Variants of a minibinder against a RelE/StbE family toxin

The target is a bacterial RelE/StbE family addiction module toxin.

Target sequence: MKIVFSEKAEKQFLKLDHPIQKQIQKFVKRLEQTKNPRETGKMLVGNLLGFWRYRVGDYRLICRIQDKELVIIVVEVGHRRKVYASR

Starting binder sequence: MVEILKGMLRDLKNGNFSLKDAMSRAATLINMTVRELDRAAAEGEKISELEDVLSEALRILADANEALEAQ

A model of the two together, with the target as the first chain:
């Protein structure tokens, strides 16, 4: 499946440190080659919308999987520990 | 429609909901925002504010999921 970033997700990605960018790119390359993108990660919203969350180190990717278009859209990139740190 | 969705997002951010209620409300907001985003895009309307609402609602949902996993 082809992986694309939304405009917002691309801006979020470009703000990350380069080592993290490379780690995410390696993950995205692996996800692009898999036959079963739902084998890893976790469903976020009901089946019909296709939103899926993946973890890459301390970061997460929120994706929309569109099986018929053979596309996975990265819609949000963020640091997962930010939830706990904001206290 | 955008103003209604922004209002729902604001209420979700400011409300004192249980984790499960916040997840349910975030899922509803995500559903409504996706429908409006698809409509606006098909008609050539501006979608940047809708993309912002969607991103924020998804983040709130993911944060709530992680909090439940930590319990």
């Amino acid at each position: 499946m082809k992986i694309v970033f939304s405009e917002k997700a691309e801006k979020q990605f470009l703000k990350l440190d380069h080592p993290i960018q490379k780690q995410i790119q390696k993950f995205v390359k692996r996800l692009e080659q898999t036959k079963n993108p739902r084998e890893t990660g976790k469903m976020l919203v009901g089946n019909l919308l296709g939103f899926w969350r993946y973890r890459v180190g301390d970061y997460r990717l929120i994706c929309r999987i569109q099986d018929k278009e053979l596309v996975i859209i990265v819609v949000e990139v963020g640091h997962r520990r930010k939830v706990y740190a904001s206290r | 429609m955008v103003e209604i969705l922004k209002g729902m997002l604001r209420d979700l951010k400011n409300g004192n909901f249980s984790l499960k209620d916040a997840m349910s409300r975030a899922a509803t907001l995500i559903n409504m925002t996706v429908r409006e985003l698809d409509r606006a895009a098909a008609e050539g309307e501006k979608i940047s504010e809708l993309e912002d609402v969607l991103s924020e609602a998804l983040r709130i949902l993911a944060d709530a999921n992680e909090a439940l996993e930590a319990q």

Every structure here, and every gain, loss or tie in binding, is computed rather than measured.

How would L to A at position 61, with E to D at position 66, change the starting binder's interaction with the target? It is predicted to change little. A61 still touches target L44 but loses V45, while D66 trades a salt bridge with target R60 for bridges with R53 and R55. The starting design remains the parent, the best design so far.

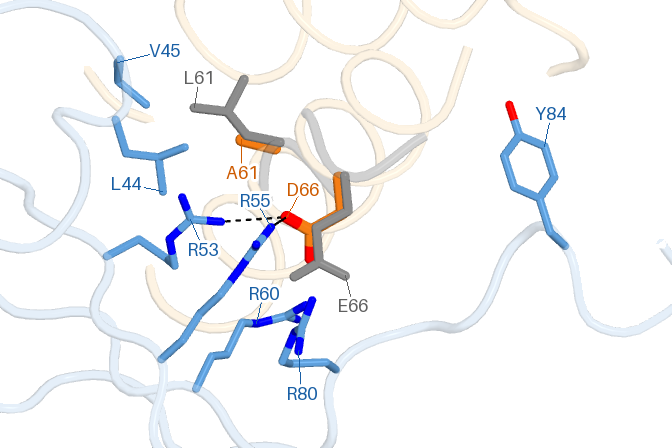
L to A at 61 and E to D at 66 near target L44, V45, R53, R55 and R60, with old side chains gray, new ones orange and target residues blue. Each close-up shows one of several predicted models, with close polar atoms joined by dashes; only those that persist from model to model count as bonds in the text.

Does N to Q at position 65 leave affinity intact? Predicted affinity actually increases. N65 only grazes target K42 and L44, whereas Q65 lies against L44 and V45 and hydrogen-bonds to the backbone of M43 and V45. The extra carbon probably brings the amide within reach of this target loop. This variant becomes the parent.

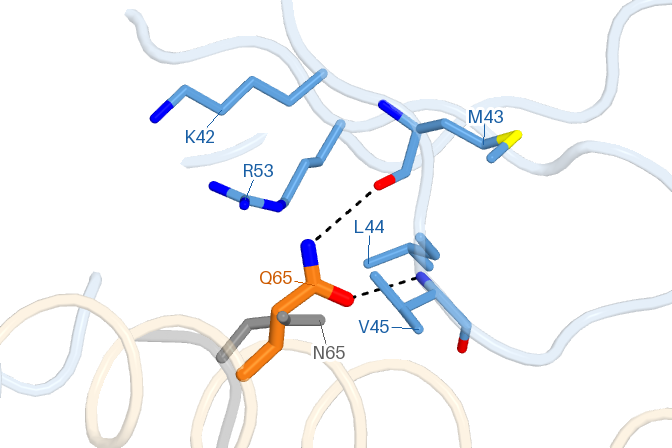
N to Q at 65, beside target K42, M43, L44 and V45.

Does L to Q at position 61 sacrifice binding strength? No, modelled strength is preserved. A nonpolar contact with target L44 gives way to a hydrogen bond with the V45 backbone, perhaps an even exchange. The parent keeps L61.

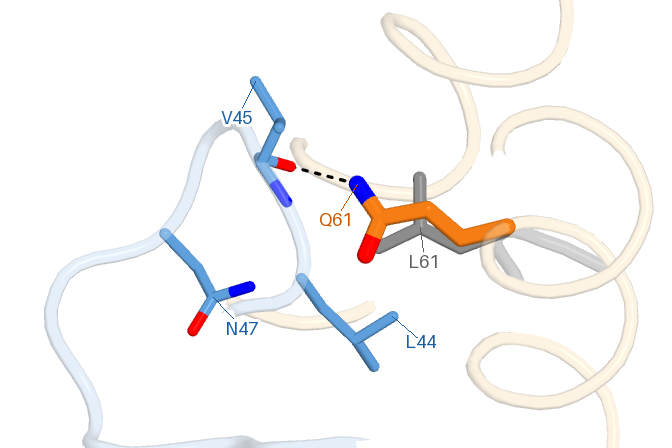
L to Q at 61, near target L44, V45 and N47.

Does N to S at position 31 do anything to binding at all? Not really, the prediction is neutral. N31, on the binder's second helix, rests against target L48, while the smaller serine only brushes L49. That contact seems to matter little, and N31 stays.

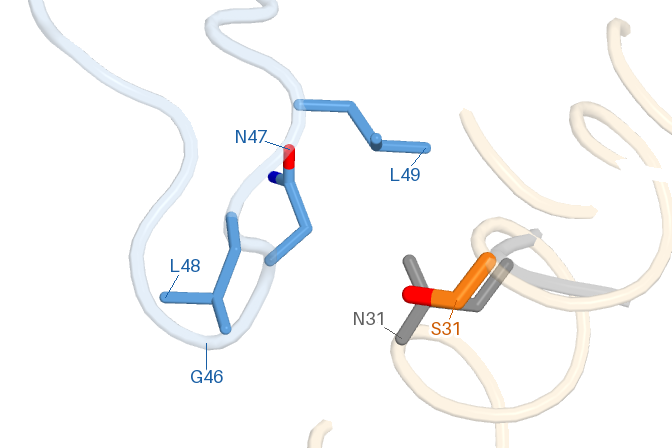
N to S at 31, with target residues G46 through L49.

Can the variant with L to Y at position 58 out-bind the parent? No, it is predicted to fall far short. L58, on the binder's third helix, sits against a hydrophobic patch of target strand residues F51, I62 and V75. The variant cannot be placed reliably on the target, possibly because a large, polar-tipped ring fits that patch poorly. L58 stays.

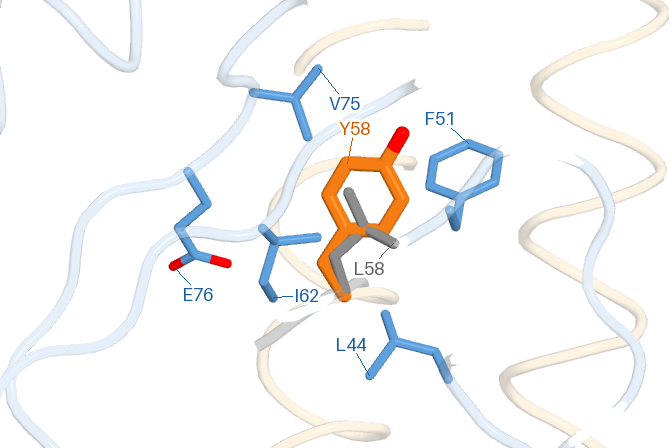
L to Y at 58, among target F51, I62 and V75.

How would R to V at position 59 change the interaction? It likely wouldn't, by the computed estimate. Valine removes a positive charge near target R81 and touches target E76, but this brings no clear benefit. The parent keeps R59.

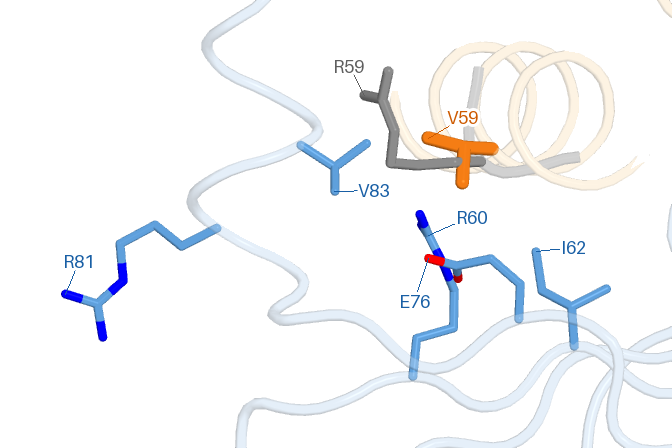
R to V at 59, near target E76 and R81.

Does R to N at position 59, with D to E at position 63, leave affinity intact? No, predicted affinity drops. N59 escapes the like charge of target R81, touches E76 and hydrogen-bonds to R60. D63 bridges to both target R60 and R81, while E63 holds only R81. The lost bridge may be the cost, but neither mutation is tested alone, and neither is kept.

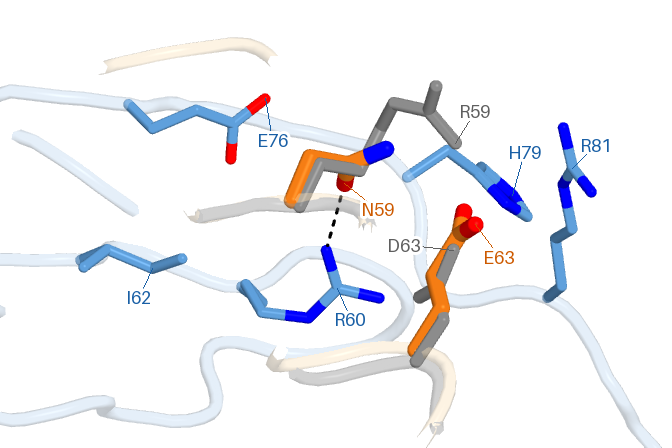
R to N at 59 and D to E at 63, near target R60, E76 and R81.

Does D to R at position 38 sacrifice binding strength? Yes, predicted strength falls. D38 forms a salt bridge with target R64, and arginine puts a like charge there, presumably turning attraction into repulsion. D38 stays.

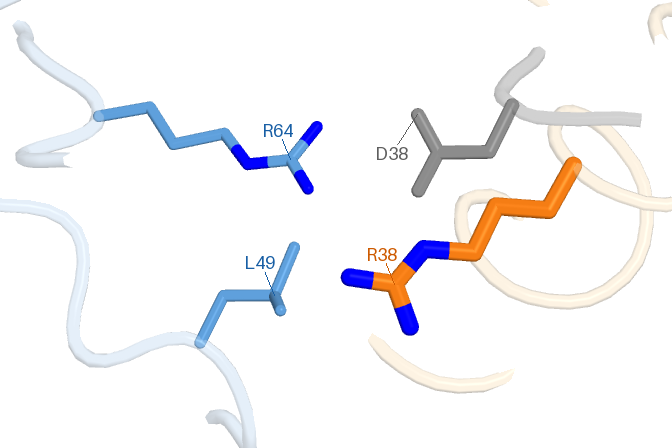
D to R at 38, with target L49 and R64.

Does L to K at position 61 do anything to binding? Yes, it is predicted to weaken it greatly. L61 lies against target L44, whereas the lysine variant yields no dependable bound structure. A positive charge may be costly on this nonpolar spot of a largely basic surface. The mutation is dropped.

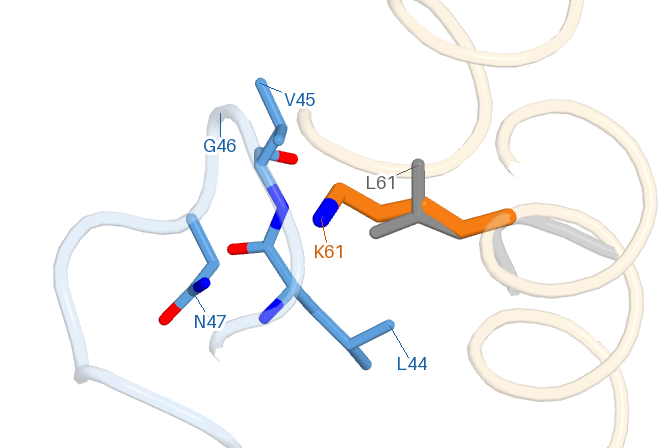
L to K at 61, overlaid on the parent's pose near target L44 through N47.

Can the variant with D to N at position 38 and D to L at position 63 out-bind the parent? No, its computed binding is far weaker. N38 loses the bridge to target R64 and finds no stable partner. L63 gives up bridges to target R60 and R81 for contact with V83 and Y84. Binder R59 gains a bridge to target E76, but binder E69 loses one to target R53. Removing two acids that face arginines is the likely cause, though their shares are unknown. The parent stands.

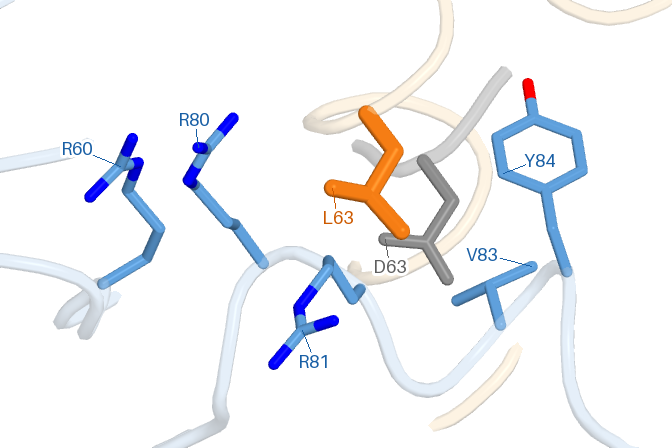
D to L at 63, near target R60, R81, V83 and Y84.

How would N to V at position 31 change the interaction? It is expected to stay about the same. Contact moves from target L48 to L49, and binder Q65 loses its hydrogen bond to target V45. Position 31 again looks tolerant, and the parent keeps asparagine.

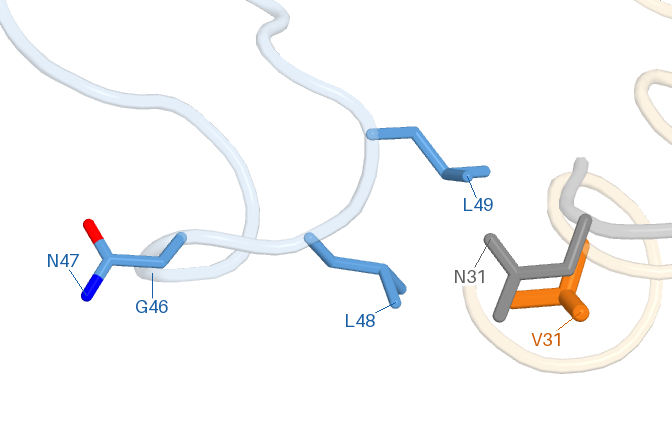
N to V at 31, beside target L48 and L49.

Does L to Y at position 61, with A to E at position 67, leave affinity intact? Modelled affinity in fact rises. Y61 keeps leucine's contact with target L44, adds V45 and hydrogen-bonds to the V45 backbone. Where A67 touches target Y84, E67 touches K82 and bonds to the V83 backbone. Binder R59 also gains a salt bridge with target E76 and a bond to the H79 backbone, while binder L58 and Q65 lose some contacts. The gain cannot be assigned to either mutation, and both pass into the new parent.

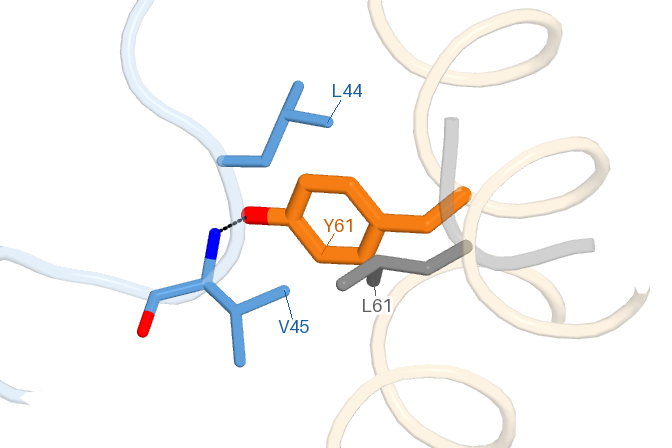
L to Y at 61, with target L44 and V45.

Does S to D at position 55, with L to H at position 58, sacrifice binding strength? Yes, the predicted loss is large. In the parent, S55 touches target K8 and E76, and L58 touches target F51 and I62. The variant's placement is too uncertain to read contacts from. A polar ring at 58 would echo the tyrosine result, but an acid near target E76 could also hurt. Both are dropped.

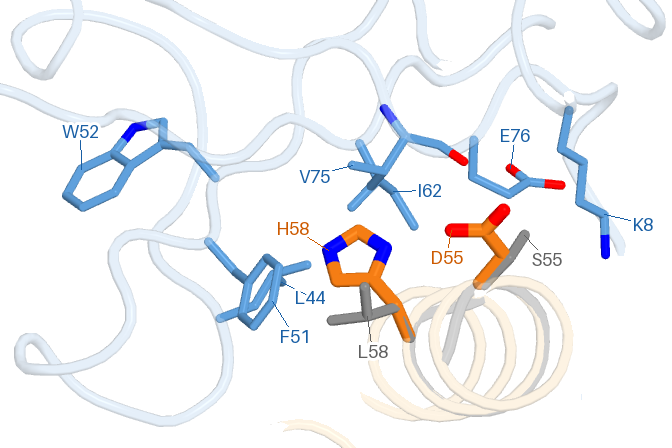
S to D at 55 and L to H at 58, overlaid on the parent's pose near target K8, F51, I62 and E76.

Does S to Y at position 55, with E to D at position 66, do anything to binding? Yes, it weakens predicted binding. Y55 still touches target K8 but swaps E76 for V75, while D66 retains the bridges to target R53, R55 and R60. The binder shifts, and its R59 loses the bond to target H79. Tyrosine's bulk is a plausible cause, although it is not isolated. Neither mutation is kept.

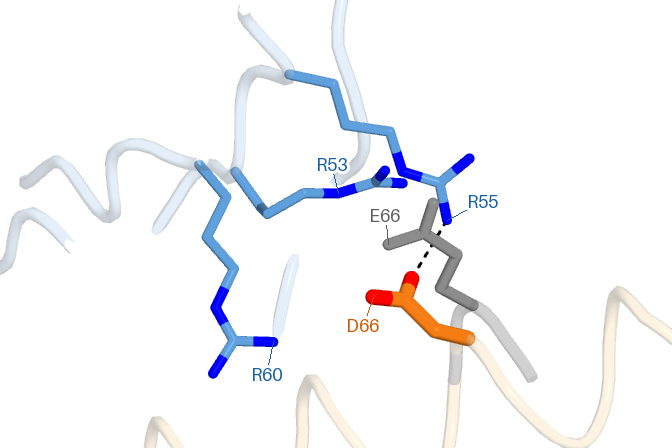
E to D at 66, facing target R53, R55 and R60.

Can the variant with A to M at position 64 out-bind the parent? No, the prediction is a tie. Alanine hardly reaches target V83, and methionine rests on Y84. That gain may be offset as binder R59 loses its bonds to target E76 and H79, and binder E66 its bridge to target R55. A64 stays.

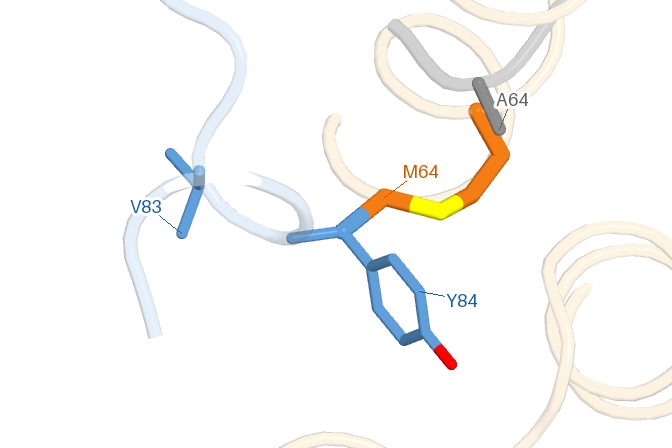
A to M at 64, near target V83 and Y84.

How would Y to N at position 61 change the interaction? It is predicted to weaken it. N61 preserves the hydrogen bond to the target's V45 backbone but loses the packing against L44 and V45, and several contacts elsewhere change. This suggests that the ring contributes something beyond the hydrogen bond. Y61 stays.

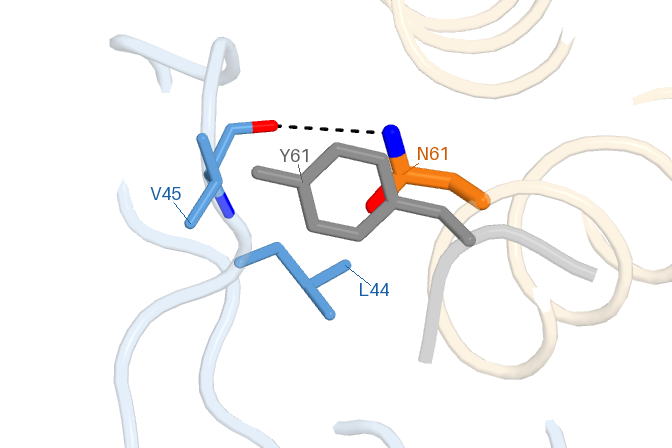
Y to N at 61, beside target L44 and V45.

Does R to Q at position 59 leave affinity intact? No, computed affinity drops. In this parent R59 lies along target E76, G78 and R81, bridges to E76 and bonds to the H79 backbone. Glutamine offers only a hydrogen bond to target E76. The earlier tie with valine comes from a parent lacking those arginine bonds, which may explain the difference. R59 stays.

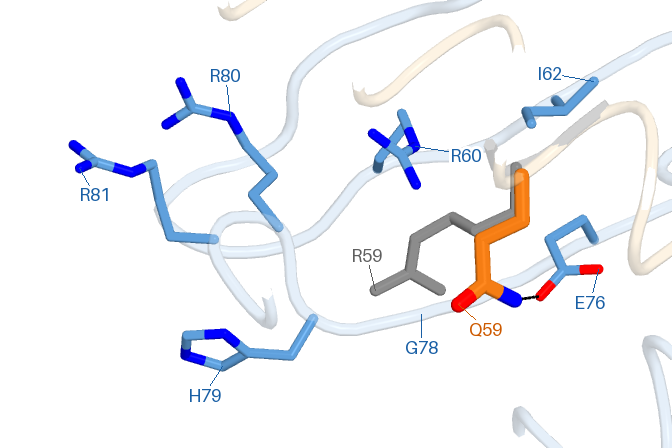
R to Q at 59, among target E76, G78, H79 and R81.

Does V to T at position 34 sacrifice binding strength? No, predicted strength improves. V34 presses against target L49 and F51, while the similarly sized but more polar threonine only skims L49, F51 and R64. These contacts do not explain the gain. The mutation is kept.

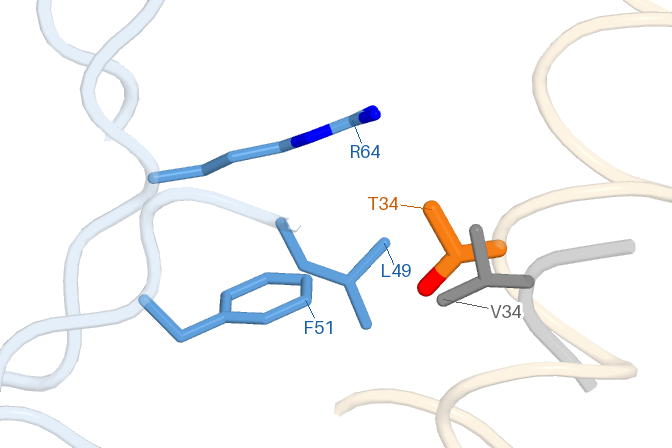
V to T at 34, near target L49, F51 and R64.

The best design overall carries V to T at position 34, L to Y at 61, N to Q at 65 and A to E at 67. It is predicted to bind far better than the start, with a confidently modelled interface.

Final binder sequence: MVEILKGMLRDLKNGNFSLKDAMSRAATLINMTTRELDRAAAEGEKISELEDVLSEALRIYADAQEELEAQ

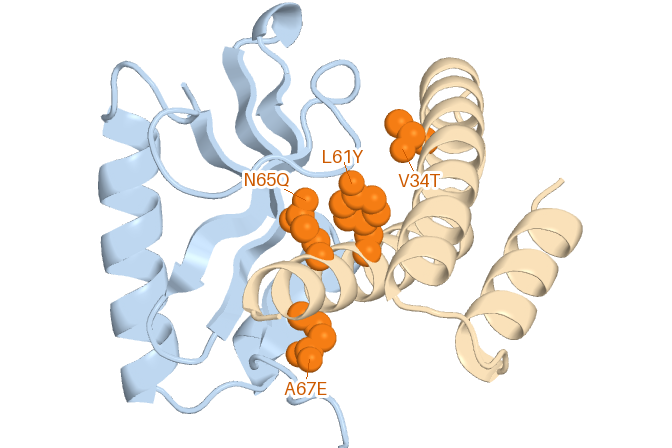
The final complex, with the target pale blue, the binder pale orange and side chains that differ from the start as orange spheres.

The predictions favor a binder whose third helix presents a hydrophobic center with acids around it. Leucine at 58 suits target F51 and I62, supported by binder I30 and L54 on target F51. Tyrosine at 61 and glutamine at 65 suit the target loop from K42 to V45, combining packing with backbone hydrogen bonds. Binder D38 pairs with target R64, and the acids at 52, 63, 66 and 69 meet other target lysines and arginines. Arginine at 59 is favored where it reaches target E76 and H79. Threonine is preferred to valine at 34, while binder E67 is kept without a separate test. Positions 31 and 64 tolerate the substitutions tried.

The predictions disfavor rings at 58, a positive charge at 38 or 61, and removing the acids at 38 and 63 together. Serine is the safer choice at 55, although its replacements appear only alongside other mutations.